# Variants of a minibinder against a Chitinophaga IPExxxVDY family protein

The target was an IPExxxVDY family protein from Chitinophaga, or possibly one domain of it.

Target sequence: MKDAIIITDSTFELSDFKAYAKRLFEFKEANESKIEYYIPYEQESYFSISKDNSMFDLMEPYEKKIIASEFETFNIFASLFYDFRYVQSLVASIPSERKIFIDNDHGTIMRKEDFLSLNSYEEFIKGFE

Starting minibinder: GFPSKMLVLLNRLLNEMDARIANGELKASDPDYQELKKLIAERQVERDGVEKEREARRRKRAA

Folding the sequences together gives this model.
């Protein structure tokens, strides 16, 4: 299973992700603390988003500096998935006025535009260097 | 390398499940527990591969 970290301003909540996801995916299950999607009896259909601001404390100083420079206040979300295109589709559906960054958990925090330009999860985890 | 935030969170979850196993609330054969252990192992392999590739790129640039 694969992962991505999504960083937003503090006005962004799980309910926003739920609203955007409803337009793109048929929900199979969801709960209040976590958004989960899966197709029963289909392998590798799982997709989830959960809010976890405690991740900030785990970030390197340069990562914290990027976040502080882009956001006055922020929220951090973890996504788990098998299909990278699900998370790309969800991110693409977010209105352009809602600033977001995506952290590959391998040392790269990238803008939405850079994330959407990627052709695969393998490109995502390699980062931009 | 770079520390993995996701591995920290996944190991935290594993520790919670280990505590439940110790209390008799969960069996070690539980399929969710086994899947979590597999996920952590796969995630570690992925990180090792990325670090190996980055190290190779750094050596090429230095040469």
């Amino acid at each position: 299973m694969k992962d991505a970290i999504i960083i937003t301003d503090s006005t962004f909540e799980l309910s926003d992700f739920k609203a955007y996801a409803k337009r793109l995916f048929e929900f199979k299950e969801a709960n209040e603390s976590k958004i989960e999607y899966y197709i029963p009896y289909e392998q590798e259909s799982y997709f989830s988003i959960s809010k976890d601001n405690s991740m900030f404390d785990l970030m390197e100083p340069y990562e914290k500096k990027i976040i502080a420079s882009e956001f006055e206040t922020f929220n951090i979300f973890a996504s788990l998935f098998y299909d990278f295109r699900y998370v790309q589709s969800l991110v693409a559906s977010i209105p352009s006025e809602r600033k977001i960054f995506i952290d590959n958990d391998h040392g790269t925090i990238m803008r939405k535009e850079d994330f959407l330009s990627l052709n695969s999860y393998e490109e995502f985890i390699k980062g931009f260097e | 390398g770079f520390p993995s935030k996701m591995l920290v969170l996944l190991n935290r979850l594993l520790n919670e499940m280990d505590a439940r196993i110790a209390n008799g609330e969960l069996k070690a054969s539980d399929p969710d527990y086994q899947e979590l252990k597999k996920l952590i192992a796969e995630r570690q392999v992925e990180r090792d591969g990325v670090e190996k590739e980055r190290e190779a790129r750094r050596r090429k640039r230095a040469a």

All structures and outcomes described here were predicted by computation, and none was measured in an experiment.

## F2Y

The change F2Y added a hydroxyl to binder Phe2, a loop residue resting against target Tyr62. The mutant matched the starting design in silico, which remained the baseline. Tyr2 reached target Glu60 and Gly107 as well as Tyr62, but the wider contact brought no evident benefit.

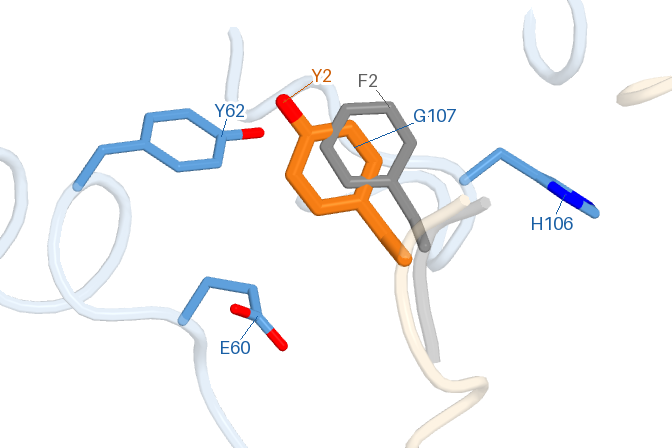
F2Y, with the old side chain in gray, the new one in orange, and target Glu60, Tyr62, His106 and Gly107 in blue. The close-ups each come from a single predicted structure, whose polar contacts are dashed; the description keeps to bonds found in a majority of the models.

## L13E and E35R

Leu13, in the binder's first helix, had no lasting partner on the target, while Glu35, in the second, grazed target Tyr82. Together, L13E and E35R were predicted to strengthen binding, and the mutant became the baseline. Glu13 also lacked a partner, Arg35 brushed target Glu36 and Tyr46, and binder Leu9 gained contact with target Asp52 and Leu58. A positive charge near Glu36 may have helped, although neither change was tested alone.

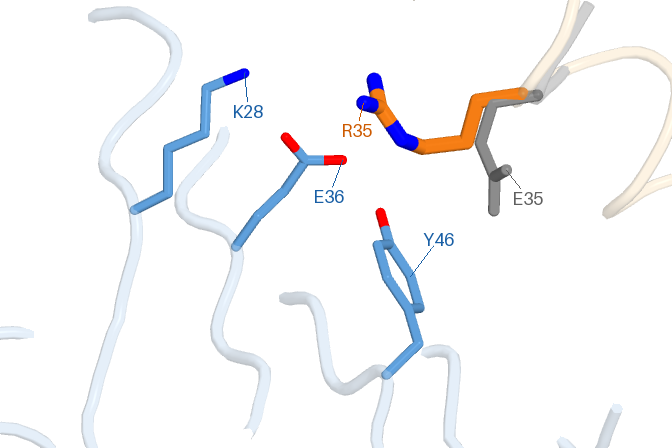
E35R near target Lys28, Glu36 and Tyr46, with the old binder superimposed on the new pose.

## E51Y

E51Y replaced a second-helix glutamate that hydrogen-bonded to target His106. Predicted binding hardly moved, and the baseline was kept. Binder Tyr51 made no persistent contact, suggesting that the hydrogen bond was dispensable.

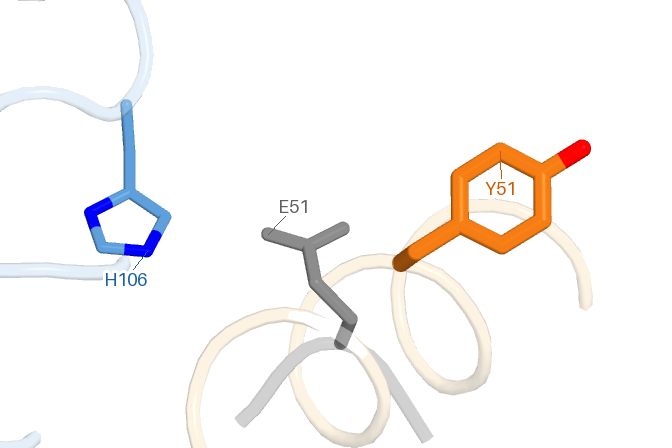
E51Y beside target His106.

## V8L and E46A

V8L enlarged a first-helix residue lying against target Leu58, and E46A shortened a second-helix residue touching target Met1 and Lys2. The mutant was level with the baseline in silico and was set aside. Binder Leu8 still met Leu58, whereas Ala46 only skimmed Met1. Both positions seemed tolerant, unless opposing effects cancelled.

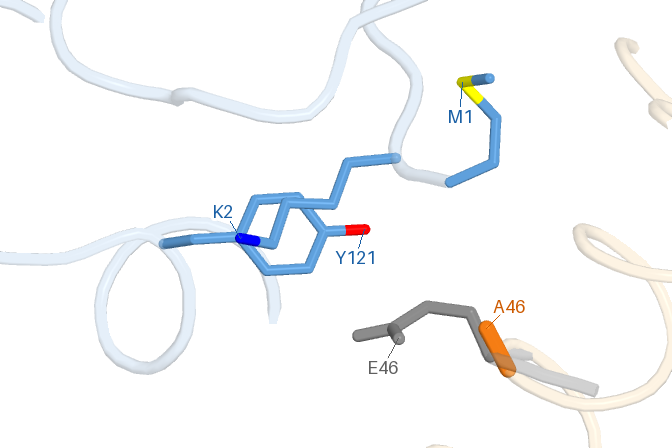
E46A with target Met1, Lys2 and Tyr121.

## M6R and L10V

M6R and L10V both altered the first helix. Binder Met6 nestled among target Asp3, Met55, Ala78 and Leu80 and made a backbone hydrogen bond to target Asp105, while binder Leu10 also touched Leu80. The pair was predicted to weaken binding greatly and was discarded. The mutant could not be placed reliably on the target. A charged arginine probably suited the largely nonpolar site poorly, though the shorter valine may have contributed.

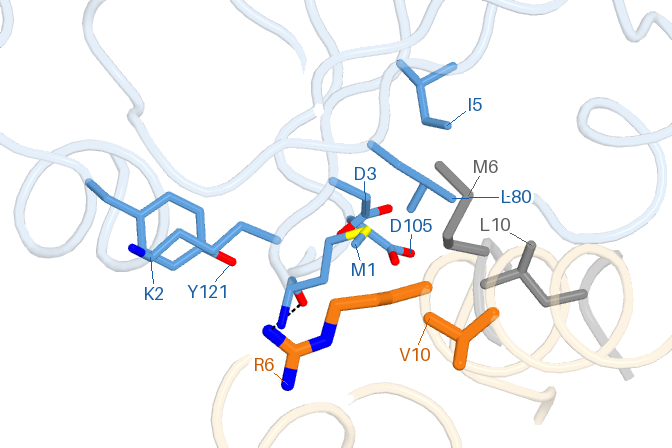
M6R and L10V with target residues including Asp3, Ile5, Leu80 and Asp105.

## R61K

Near the binder's C-terminus, R61K exchanged an arginine that formed a salt bridge with target Glu129. No appreciable difference in binding was predicted, so Arg61 stayed. Lys61 kept the charge but lost the bridge, implying that this peripheral pairing mattered little.

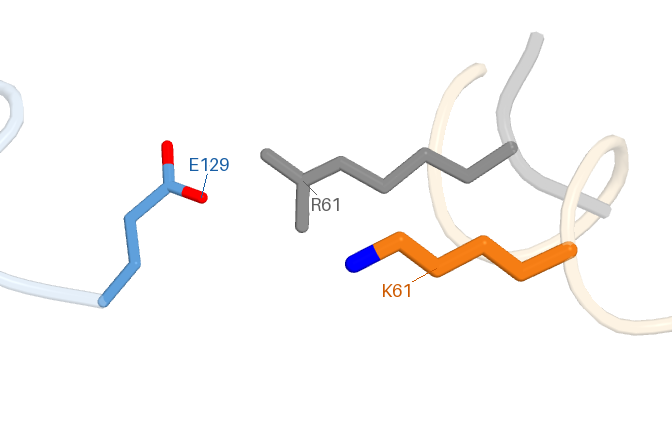
R61K and target Glu129.

## E51K

E51K reversed the charge of binder Glu51, the hydrogen-bond partner of target His106. In silico the mutant tied with the baseline and was not retained. Lysine, like tyrosine before it, found no stable partner, further evidence that the position contributed little.

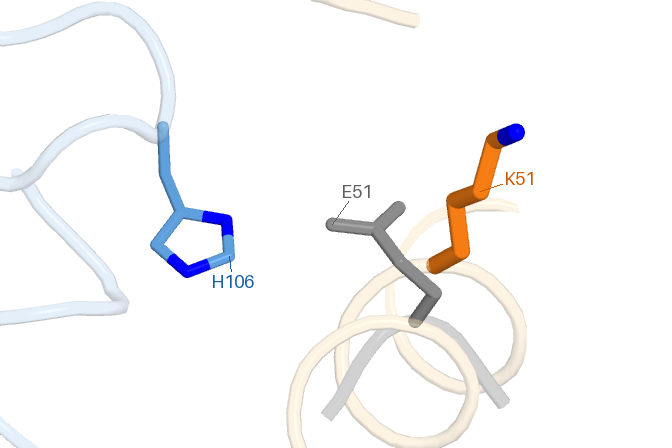
E51K beside target His106.

## K5L, E46I and R57Y

This mutant combined K5L, E46I and R57Y. Binder Lys5, in the first helix, lay along target Ile5, Leu58 and Met59 and formed salt bridges with target Glu63, Asp103 and Asp105. Binder Glu46 touched target Met1 and Lys2, and binder Arg57 contacted target Lys126 and paired with Glu129.

The mutant underperformed severely in silico and was dropped. Its pose was too uncertain for contacts to be assigned. Removing the lysine from its acidic cluster was a plausible cause, but the three changes could not be separated.

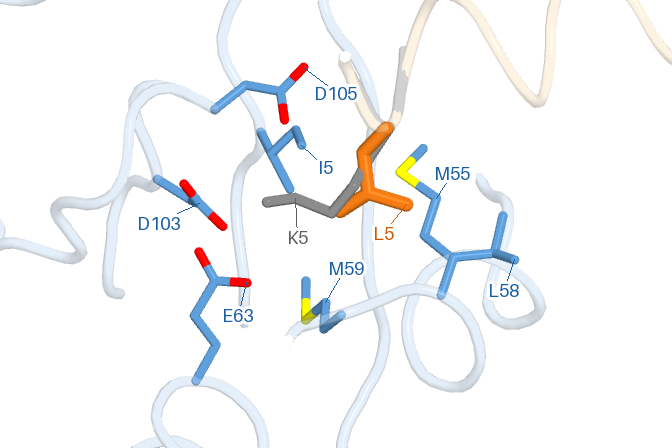
K5L among target Ile5, Met55, Leu58, Met59, Glu63, Asp103 and Asp105.

## L10I, E46D and R47E

L10I and E46D altered binder residues touching target Leu80 and the target's N-terminus, respectively. R47E reversed the charge of a second-helix arginine that leaned on target His106 and held target Asp105 by a salt bridge and a hydrogen bond to its backbone. Binding was predicted to weaken, and the baseline stood. The pose shifted, leaving Ile10 in faint contact with Leu80 and both new acids without partners. Repulsion between binder Glu47 and target Asp105 was one possible contributor.

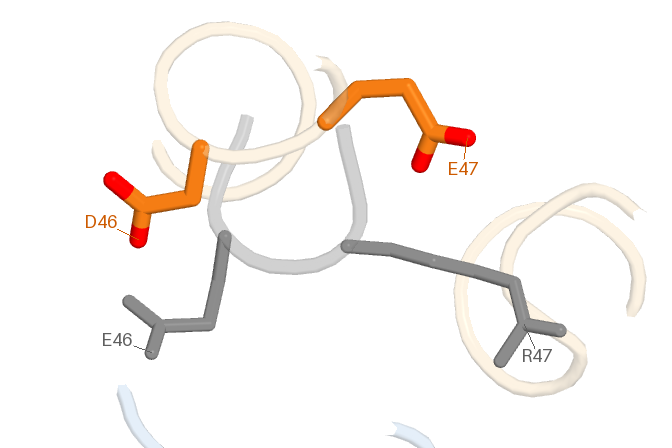
E46D and R47E, with the old binder overlaid on the new pose and no target residue near enough to draw.

## K5M

K5M alone removed the charge of binder Lys5, which bridged to target Glu63, Asp103 and Asp105. The mutant underperformed the baseline in silico and was not kept. Binder Met5 preserved the backbone hydrogen bond to Asp105 and lay against target Met55, Leu58 and Met59, but the salt bridges were gone. Nonpolar contact apparently could not replace the lysine's ammonium group.

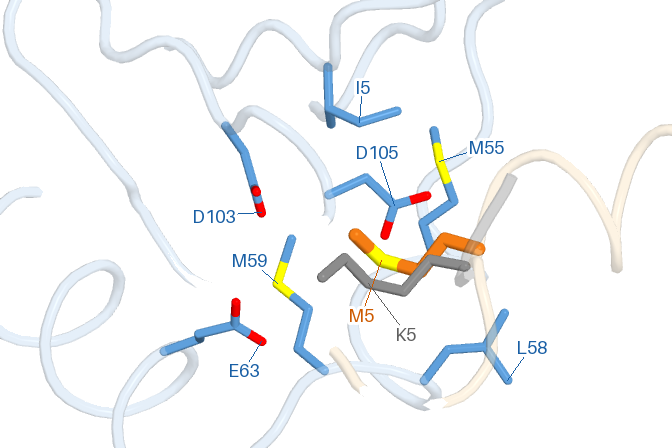
K5M with target residues including Leu58, Met59, Glu63, Asp103 and Asp105.

## S4Y, R35W and E46Y

S4Y, R35W and E46Y introduced three aromatic side chains. In the baseline, the binder's loop residue Ser4 hydrogen-bonded to target Asp105, Arg35 lightly touched target Glu36 and Tyr46, and Glu46 met target Met1 and Lys2. The combination was predicted to weaken binding and went no further. Each ring found a partner: Tyr4 on target His106, Trp35 on target Tyr46, and binder Tyr46 on target Tyr121 and Ile125. These gains may not have repaid the loss of the serine's hydrogen bond and of some contacts made by binder Phe2.

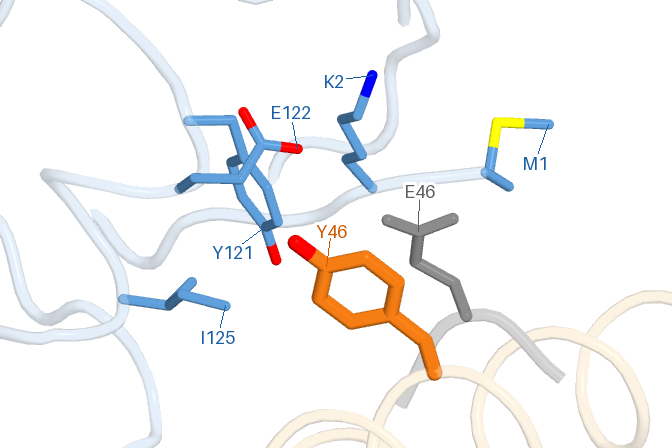
E46Y with target Met1, Lys2, Tyr121, Glu122 and Ile125.

## R47H

R47H placed a compact ring where binder Arg47 had engaged target Asp105 and His106. This mutant outperformed the baseline by a wide margin in silico and replaced it. His47 retained only the contact with His106, while binder Arg43 gained a hydrogen bond to the backbone of target Met1. The arginine's bonds to Asp105 were evidently unnecessary. Histidine may have fitted better beside His106 without bringing glutamate's negative charge, but the contacts did not explain the size of the gain.

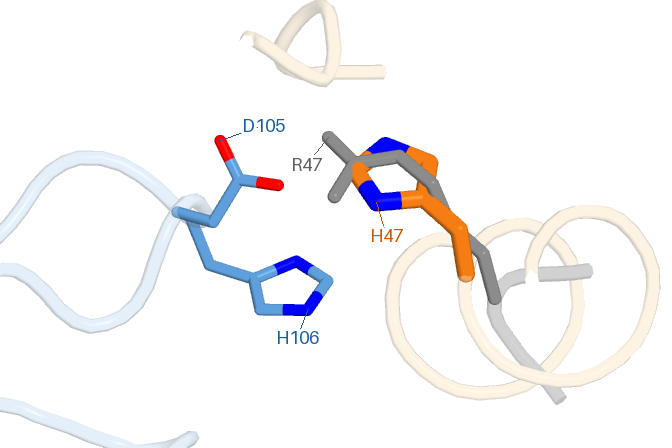
R47H with target Asp105 and His106.

## R35F

R35F replaced binder Arg35, which now rested against target Tyr38 and Tyr46. Predicted binding was essentially unaltered, and the arginine was retained. Phe35 touched only Tyr46, so a positive charge did not appear essential here.

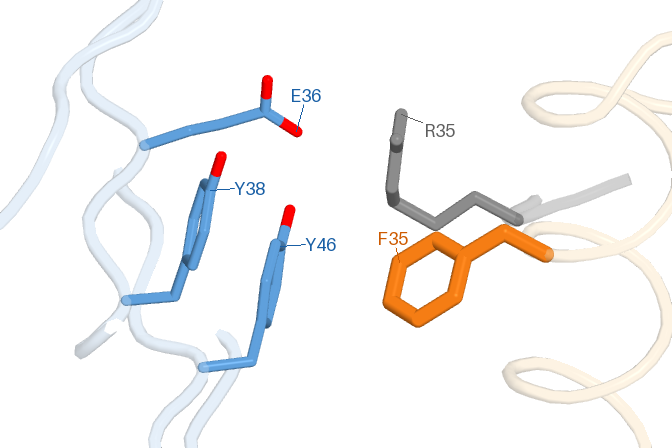
R35F near target Glu36, Tyr38 and Tyr46.

## P3A, K5L and L39F

P3A changed a binder loop residue in glancing contact with target Glu60 and Asp105. K5L removed the lysine bridging target Glu63 and Asp103, and L39F enlarged a second-helix residue touching target Met1 and Tyr46. A large weakening of binding was predicted, and none of the changes was kept. Binder Leu5 held most of the nonpolar contacts but formed no salt bridges, while Phe39 met target Met1, Asp3 and Leu80. Given K5M, the lost charge probably accounted for part of the decline.

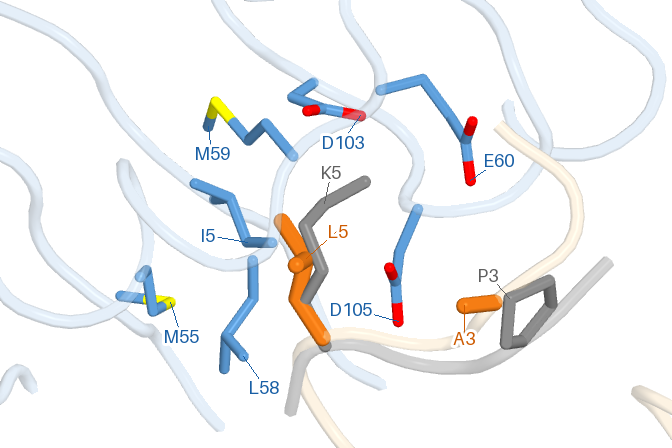
K5L and P3A with target residues including Ile5, Leu58, Glu60, Asp103 and Asp105.

## G49R

G49R added a long side chain at binder Gly49, a second-helix position without a regular partner. The mutant performed on a par with the baseline in silico and was not adopted. Arg49 formed a salt bridge with target Glu122, but binder Met6 and Leu10 lost contact with target Leu80, possibly offsetting it.

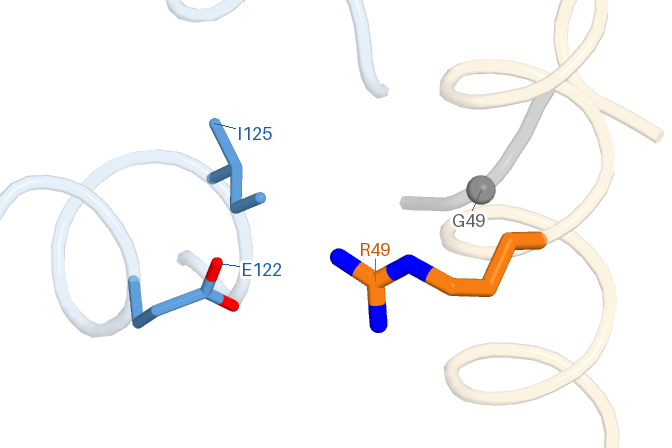
G49R with target Glu122 and Ile125.

## E42I and R54P

E42I and R54P both fell in the second helix. Binder Glu42 hydrogen-bonded to target Tyr82, while binder Arg54 bonded to the backbone of target His106 and Ile125 and paired with Glu129. In silico the mutant underperformed heavily, leaving the baseline in place. Ile42 touched target Met1, and Pro54 had no sustained contact. Proline, which lacks the amide hydrogen needed within a helix, was the likelier cause, although it was not tested alone.

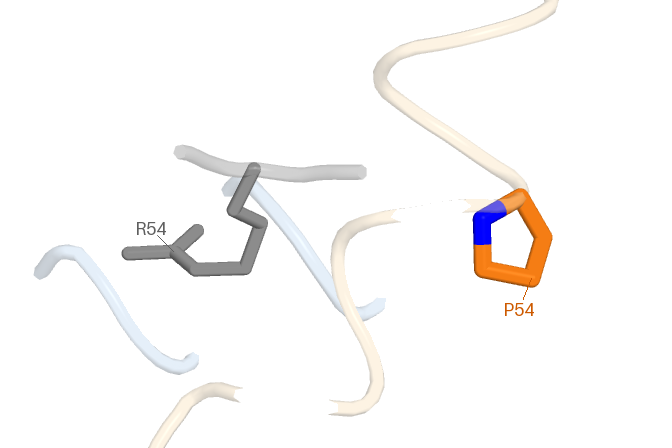
R54P, with the old binder superimposed on the new pose and no target residue within drawing range.

## V8I, L39I and G49R

V8I and L39I put isoleucine at binder positions facing target Leu58 and target Met1 and Tyr46, respectively, while G49R again replaced the unengaged glycine. The mutant outperformed the baseline in silico and was adopted. Ile8 stayed on Leu58, Ile39 additionally reached target Leu80, and Arg49 bridged to target Glu122, although binder Glu46 and Glu53 also came near that acid. Since G49R alone had been neutral, the gain probably involved one or both isoleucines, perhaps acting with the arginine.

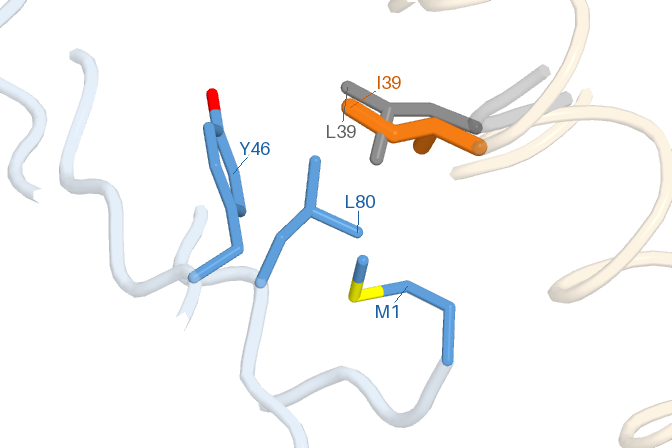
L39I with target Met1, Tyr46 and Leu80.

## V8I, L13E, E35R, L39I, R47H and G49R together

The best design overall carried these six changes. It far outperformed the starting design in silico, and its interface was predicted with confidence.

Final sequence: GFPSKMLILLNRELNEMDARIANGELKASDPDYQRLKKIIAERQVEHDRVEKEREARRRKRAA

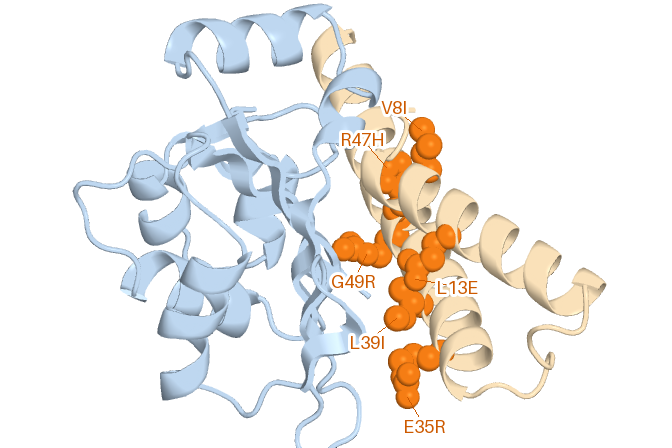
The final complex, with the target in pale blue, the binder in pale orange and the side chains that differ from the start as orange spheres.

The predictions favored a first helix anchored by Lys5, whose aliphatic stem crossed target Ile5, Met55, Leu58 and Met59 and whose charge met target Glu63 and Asp103. Around it, nonpolar side chains at binder positions 6, 8, 9 and 10 covered target Met55, Leu58, Ala78 and Leu80. In the binder's preceding loop, the preferred designs kept an aromatic residue at position 2 and a hydrogen bond from Ser4 to target Asp105.

Along the binder's second helix, the clearest preference was for histidine at position 47, against target His106. The best design also placed Ile39 against target Met1, Tyr46 and Leu80, Arg43 at target Asp3, and Arg54 at target His106 and Glu129. Binder positions 35, 51 and 61 tolerated the single changes tried, and an extra salt bridge or aromatic contact did not by itself improve predicted binding.

The predictions argued most directly against removing the charge at binder position 5. With less certainty, because the changes came in combinations, they also disfavored arginine at 6, a bulky ring at 4, an acid at 47 and proline at 54.